# Mutants of a minibinder against a probable chorismate pyruvate-lyase

The target was a probable chorismate pyruvate-lyase from Burkholderiaceae.

Target sequence: MKKLRQSWVNLDHVALHAVPQIWQDWLSDAGSLTQLIANKTQSPVSVEVLSDRNQNLLNDEALLFNKPINHCRIREVYLCVNDVPVVFARSILPTSSSTGINRDVLQLGSKPLGEVLFKKGKAPILLRQITEVPGLGWGRRSLYQLRGHPILISEFFLPELLAQIKS

Starting binder sequence: DMVKVLAHAIVRDFAGNLVAEDDIEITVRRASRDASAKREVLIQLFLWYGVEPESFNITITVREID

This is the structural model for those sequences.
């Protein structure tokens, strides 16, 4: 089965200004997404785990890591506000890149990945790409450096998110 | 309450040509099973195949599995 071309573009100043203003903060935020959601909605964020297992990553995801990837832990969740999913998140942790540090990520359970990612300060973003998918919404994917180890996190912002925002 | 389902997705272009067909195993809330499965399938079709939902005719059928 043949893969169609995806429309991910690198997030730079020009790409960001082309985004509708209501989505710009969401796509450009460099901090904890769960904290941003909680701040904007004035509500706690819960996590609904959809899958969390070892899997092969997709070819276009592998290209972002700049080296061959053999084994990954892949976790997919909804981030929810008031039991309504507002973000779909897919995180990819290459298991060959860490032992002790990856234990916290592998043992997340229902905890947001942001608790581990930002636990001791910032995790630098090595790159970020964005996409608009008609029928799904805006997406971003970011390669983070977690204590020397790369993690790829892809997030799709669901339309229900806008209904949860407080001003 | 979460349930595991198998979703069968058929993707056709507007001329009727088969573009993609796949089985996708997903976990969803029982209360909104079919709507949740459809959303997850559309996300997975984009991730796996680059399918933009509004550009295709997409048929999704869902059944529960263990």
């Amino acid at each position: 089965m043949k893969k169609l071309r995806q429309s991910w573009v690198n997030l730079d100043h020009v790409a960001l200004h082309a985004v509708p203003q209501i989505w710009q903060d969401w796509l450009s935020d460099a901090g904890s997404l769960t904290q941003l959601i909680a701040n904007k909605t004035q509500s706690p964020v819960s996590v609904e785990v959809l899958s969390d297992r070892n899997q092969n990553l997709l070819n276009d995801e592998a290209l972002l890591f700049n080296k061959p990837i053999n084994h990954c832990r892949i976790r997919e969740v909804y981030l929810c506000v008031n039991d309504v999913p507002v973000v779909f998140a897919r995180s990819i942790l290459p298991t060959s890149s860490s032992t002790g540090i990856n234990r916290d990520v592998l043992q997340l359970g229902s905890k947001p990945l942001g608790e581990v990612l930002f636990k001791k300060g910032k995790a630098p973003i090595l790159l970020r790409q964005i996409t608009e998918v008609p029928g799904l919404g805006w997406g971003r994917r970011s390669l983070y450096q977690l204590r020397g180890h790369p993690i790829l996190i892809s997030e799709f912002f669901l339309p229900e998110l806008l209904a949860q925002i407080k001003s | 309450d979460m349930v595991k389902v198998l979703a069968h997705a058929i993707v056709r272009d507007f001329a009727g040509n088969l573009v993609a067909e796949d089985d996708i195993e997903i976990t969803v809330r029982r209360a909104s099973r079919d709507a949740s499965a459809k959303r997850e399938v559309l996300i997975q079709l984009f991730l796996w195949y680059g399918v933009e939902p509004e550009s295709f005719n997409i048929t999704i059928t869902v059944r529960e599995i263990d």

Binding was never measured; all structures and effects described here are computed predictions.

## F56P

Binder F56, in a loop, lay against target L4. Predicted binding of the F56P mutant showed a large loss relative to the starting design, which remained the reference. The mutant could not be placed reliably on the target. Proline removes the aromatic ring and restricts the backbone, and either change may have contributed.

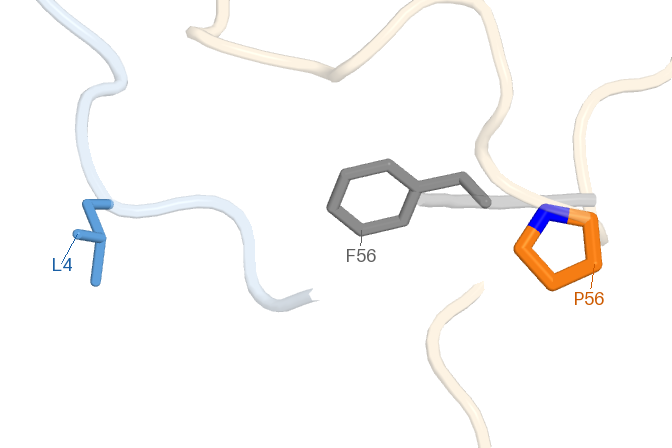
F56P beside target L4, with the old side chain in gray, the new one in orange and the target residue in blue. The close-ups each come from a single predicted structure, whose polar contacts are dashed; the description keeps to bonds found in a majority of the models.

## A15D

Binder A15, also in a loop, made no consistent contact with the target. The binding prediction for A15D was essentially no change, and the reference was kept. Aspartate likewise found no partner, so the added charge was probably too remote to matter.

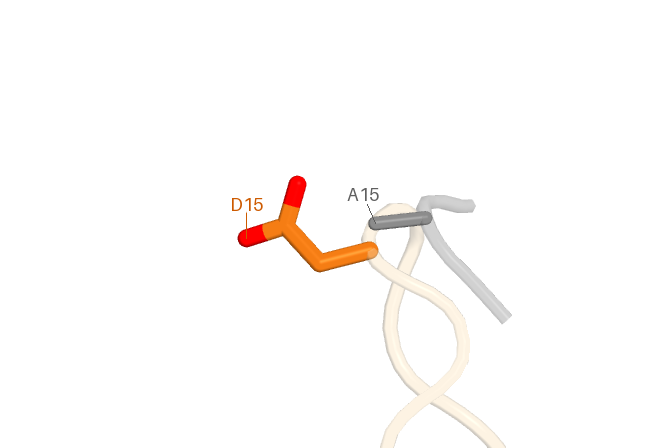
A15D, with no target residue near enough to be drawn.

## A20K

Binder A20, on the second strand, touched target M1. In comparison to the reference, the binder carrying A20K showed a loss of predicted affinity and was dropped. Lysine made no lasting target contact, suggesting that a small nonpolar side chain better suited the methionine.

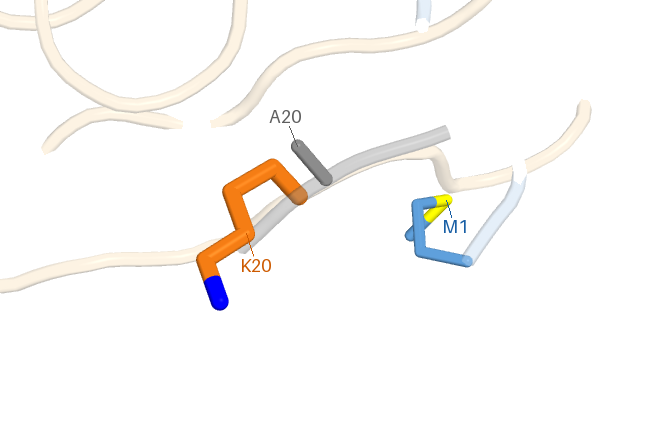
A20K beside target M1.

## V19F

Binder V19, on the second strand, only grazed target M1 and L4. Of the reference and the V19F mutant, the better predicted binder was the mutant, which became the reference. Phenylalanine rested against target L4, and binder E52 gained contact with target P134. The larger side chain probably closed a gap that valine could not span.

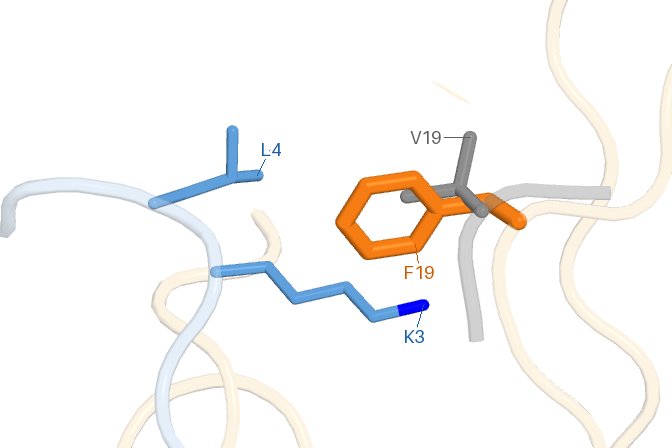
V19F with target K3 and L4.

## W48K

Binder W48, in the helix, contacted target L58. Introducing W48K raised the predicted affinity, and the mutation was carried forward with V19F.

Lysine kept the contact with target L58. Elsewhere, binder R29 reached target P85 and binder E40 formed a hydrogen bond to target Y78, while binder F46 and E52 parted from target Q6 and P134, respectively. Removing the bulky indole may have let the helix settle differently, although the contacts did not establish a cause.

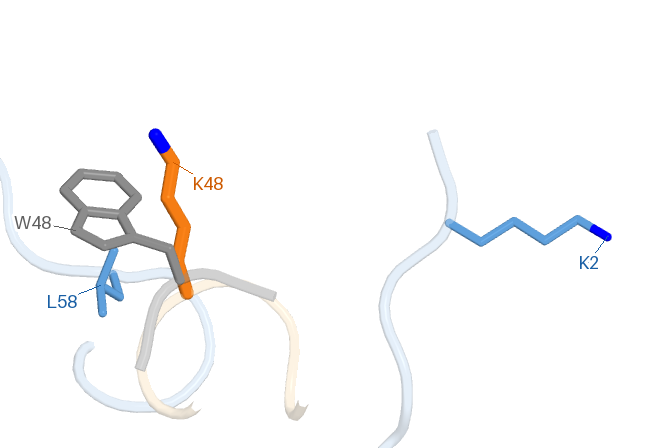
W48K with target K2 and L58.

## F56T

F56T placed threonine at the binder loop position where phenylalanine met target L4. When binding was modelled, the result was a loss relative to the reference, which was retained.

Threonine did not engage the target, and contacts from binder T27, R29 and E40 to target L50, P85 and Y78, respectively, were lost. Together with F56P, this suggested that the position needed a large hydrophobic side chain to reach the leucine.

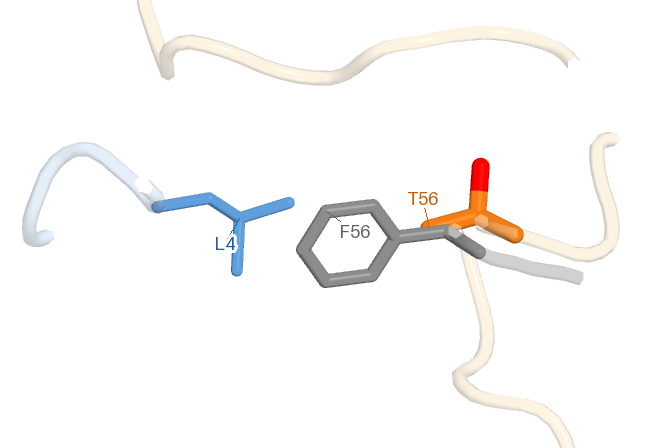
F56T beside target L4.

## G50Y

Binder G50, in the loop after the helix, made glancing contact with target L4 and Q6. The binding prediction for G50Y was a large loss, so glycine was kept. No dependable bound arrangement emerged. There may have been no room for the ring, or the turn may have required backbone angles that glycine adopts most easily.

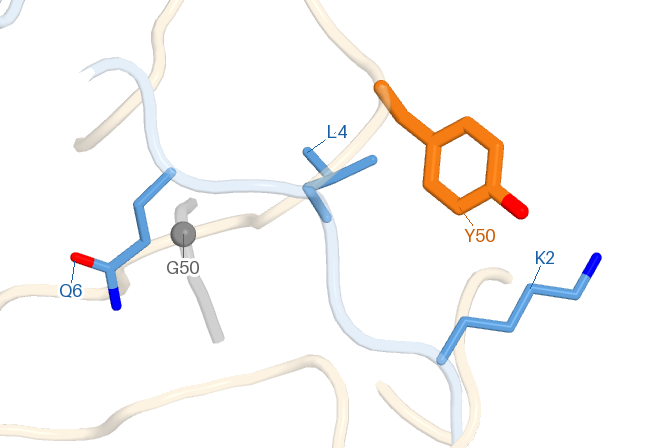
G50Y laid onto the pose of the reference, with target K2, L4 and Q6.

## R39V

Binder R39, in the helix, lay against target L158 and formed a salt bridge with target E160. Compared with the reference, the binder carrying R39V showed about the same computed affinity and was not adopted.

Valine gave up the salt bridge but touched target Y78 and L158, and new backbone hydrogen bonds appeared elsewhere. Either these compensated, or the salt bridge had contributed little.

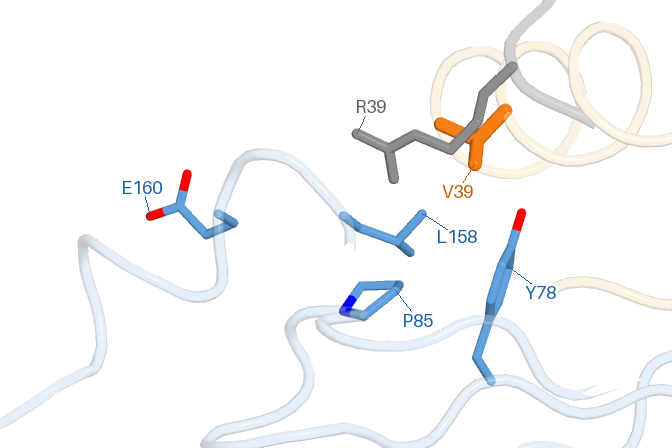
R39V with target Y78, P85, L158 and E160.

## F46Q

Binder F46, in the helix, sat among target W8, T131, V133, L136 and F156. Between the reference and the F46Q mutant, the better predicted binder was by far the reference, which stayed in place. Glutamine retained only target V133 from this group. A polar amide was presumably a poor substitute for a phenyl ring in such a largely hydrophobic patch.

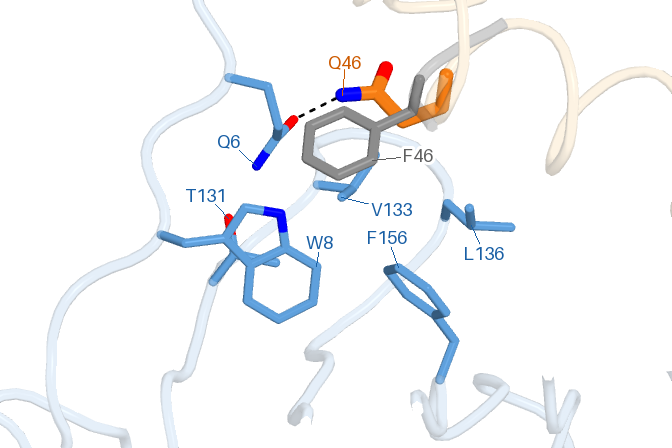
F46Q with target Q6, W8, T131, V133, L136 and F156.

## L42K

Binder L42, in the helix, lay just within reach of target L136. Introducing L42K lowered the expected affinity, and leucine was retained.

Lysine made fuller contact with target L136, but binder E40 lost its contact with target L50 and its hydrogen bond to target Y78, and binder P53 left target G135. A charge beside the hydrophobic patch may have cost more than the added contact supplied.

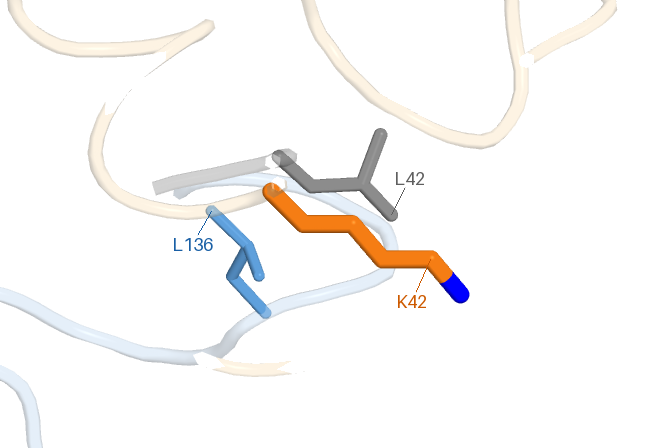
L42K beside target L136.

## F46I

F46I substituted isoleucine for the binder ring that touched target W8, T131, V133, L136 and F156. Predicted binding of this mutant fell far below that of the reference, and it was discarded.

Isoleucine reached only target W8 and V133. Since both it and glutamine lost target T131, L136 and F156, the site appeared to need the size and shape of the ring, with hydrophobicity alone being insufficient.

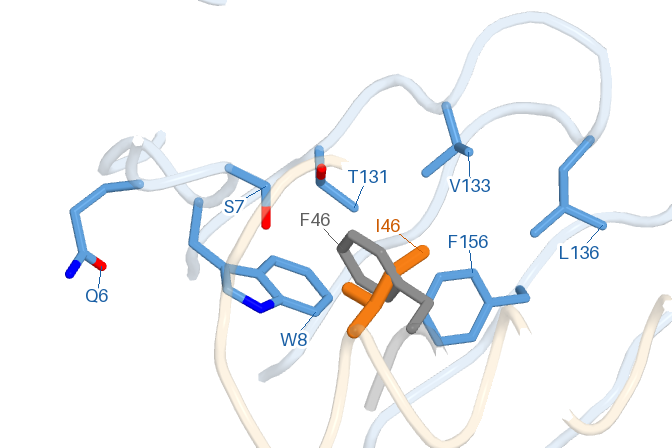
F46I with target Q6, S7, W8, T131, V133, L136 and F156.

## E54V

Binder loop residue E54 lay along a target loop at P134 and G135. The computed binding call for E54V was a large loss, leaving the reference unchanged. The placement of the mutant was too uncertain to assign contacts. Valine might have disturbed the shape or solvation of the binder loop.

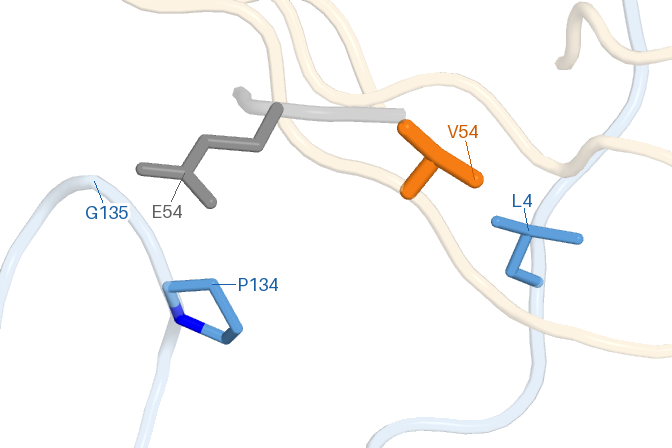
E54V laid onto the pose of the reference, with target L4, P134 and G135.

## E54L

E54L put leucine in place of the same binder glutamate, next to target P134 and G135. Relative to the reference, this binder showed a large loss of predicted affinity and was not kept.

Again no reliable complex was obtained. Leucine lacks the β-branching of valine, so loss of the charged, polar group was the simpler shared explanation. Glutamate had shown no salt bridge to the target, however, and its contacts did not explain the size of the effect.

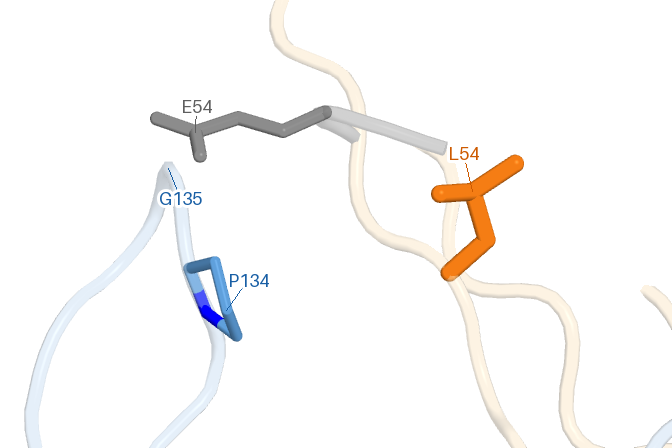
E54L laid onto the pose of the reference, with target P134 and G135.

## E40W

Binder E40, in the helix, touched target L50 and Y78 and was hydrogen-bonded to the latter. Of the reference and the E40W mutant, neither was clearly the better predicted binder, and the reference stood.

Tryptophan lay against target L50, E76 and F88, with a hydrogen bond to target E76 and a backbone hydrogen bond to target Y78. Binder R29 lost its salt bridge with target E48, one of several shifts that may have offset the wider contact.

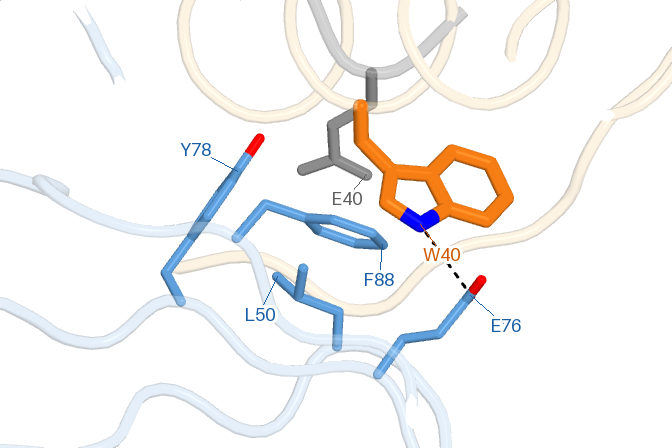
E40W with target L50, E76, Y78 and F88.

## Q44R

Binder Q44, in the helix, formed a hydrogen bond with target E76. Introducing Q44R sharply lowered the predicted affinity, so glutamine was kept.

Arginine formed a salt bridge with target E76 but also came close to the positive charge of target R90. That repulsion, perhaps with the added bulk, probably outweighed the new pairing, whereas the neutral amide could bond without such a penalty.

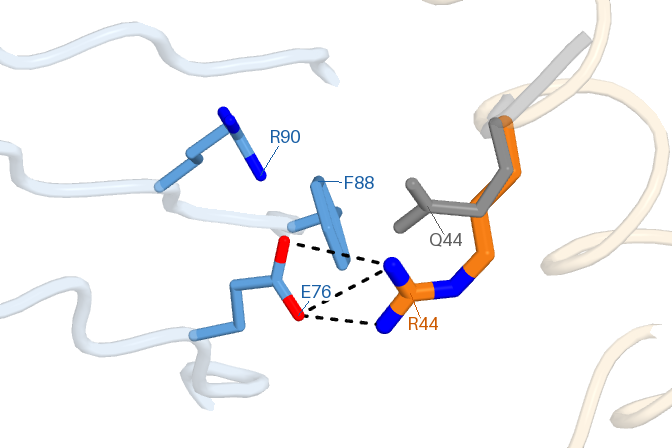
Q44R with target E76, F88 and R90.

## F19H+E40Y

Binder F19, on the second strand, contacted target K2 and L4, while binder E40, in the helix, met target L50 and Y78. Modelled binding of the F19H+E40Y mutant showed a gain over the reference, and both mutations were carried forward.

Histidine kept only target L4. Tyrosine lay against target L50, E76 and F88, with a hydrogen bond to target E76 and a backbone hydrogen bond to target Y78. Binder T27 paired backbone to backbone with target L50, and binder R29 and S36 gained backbone hydrogen bonds to target E48 and Y78, respectively.

Tyrosine plausibly suited this mixed polar and nonpolar surface, but tryptophan had made the same contacts without a gain. Neither mutation was tested alone, so the improvement could be assigned only to the pair.

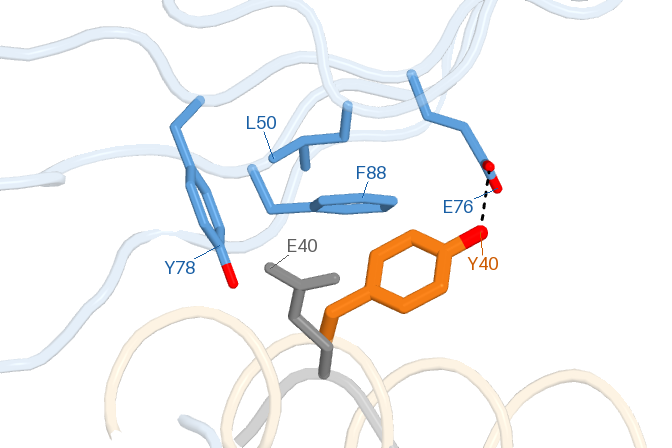
E40Y with target L50, E76, Y78 and F88.

## V19H+E40Y+W48K

The best design of the series differed from the start by V19H+E40Y+W48K. It was predicted to bind far better, and its interface was modelled with confidence.

Final binder sequence: DMVKVLAHAIVRDFAGNLHAEDDIEITVRRASRDASAKRYVLIQLFLKYGVEPESFNITITVREID

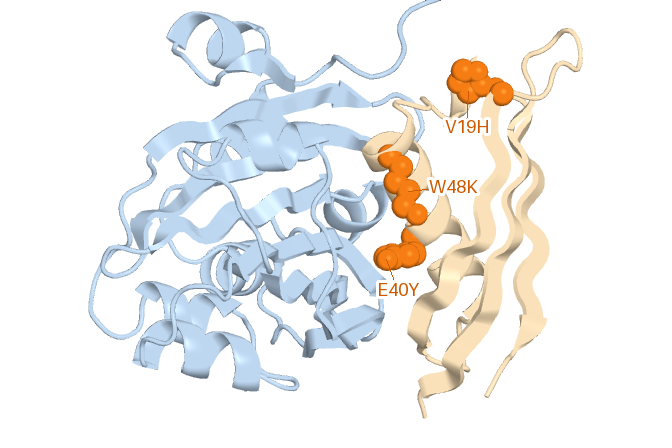
The whole final complex, with the target in pale blue, the binder in pale orange and the side chains that differ from the start as orange spheres.

## What the predictions favored

The predictions favored a binder helix that presented F46, I43 and L47 to the hydrophobic surface around target F156. Only F46 among these was varied, and neither a polar nor a smaller aliphatic side chain replaced its ring. Near target E76 and R90, neutral glutamine was preferred to arginine at binder position 44. Lysine was favored over tryptophan at binder position 48, and tyrosine at 40 was favored in combination with histidine at 19.

Outside the helix, the better designs placed rings from binder positions 19 and 56 against target L4, and kept binder A20 small, G50 as glycine and E54 as glutamate. Binder A15D and R39V were tolerated without benefit. The predictions argued against lysine at binder positions 20 and 42, a bulky ring at 50, aliphatic side chains at 54, and removal of the ring at 46 or 56.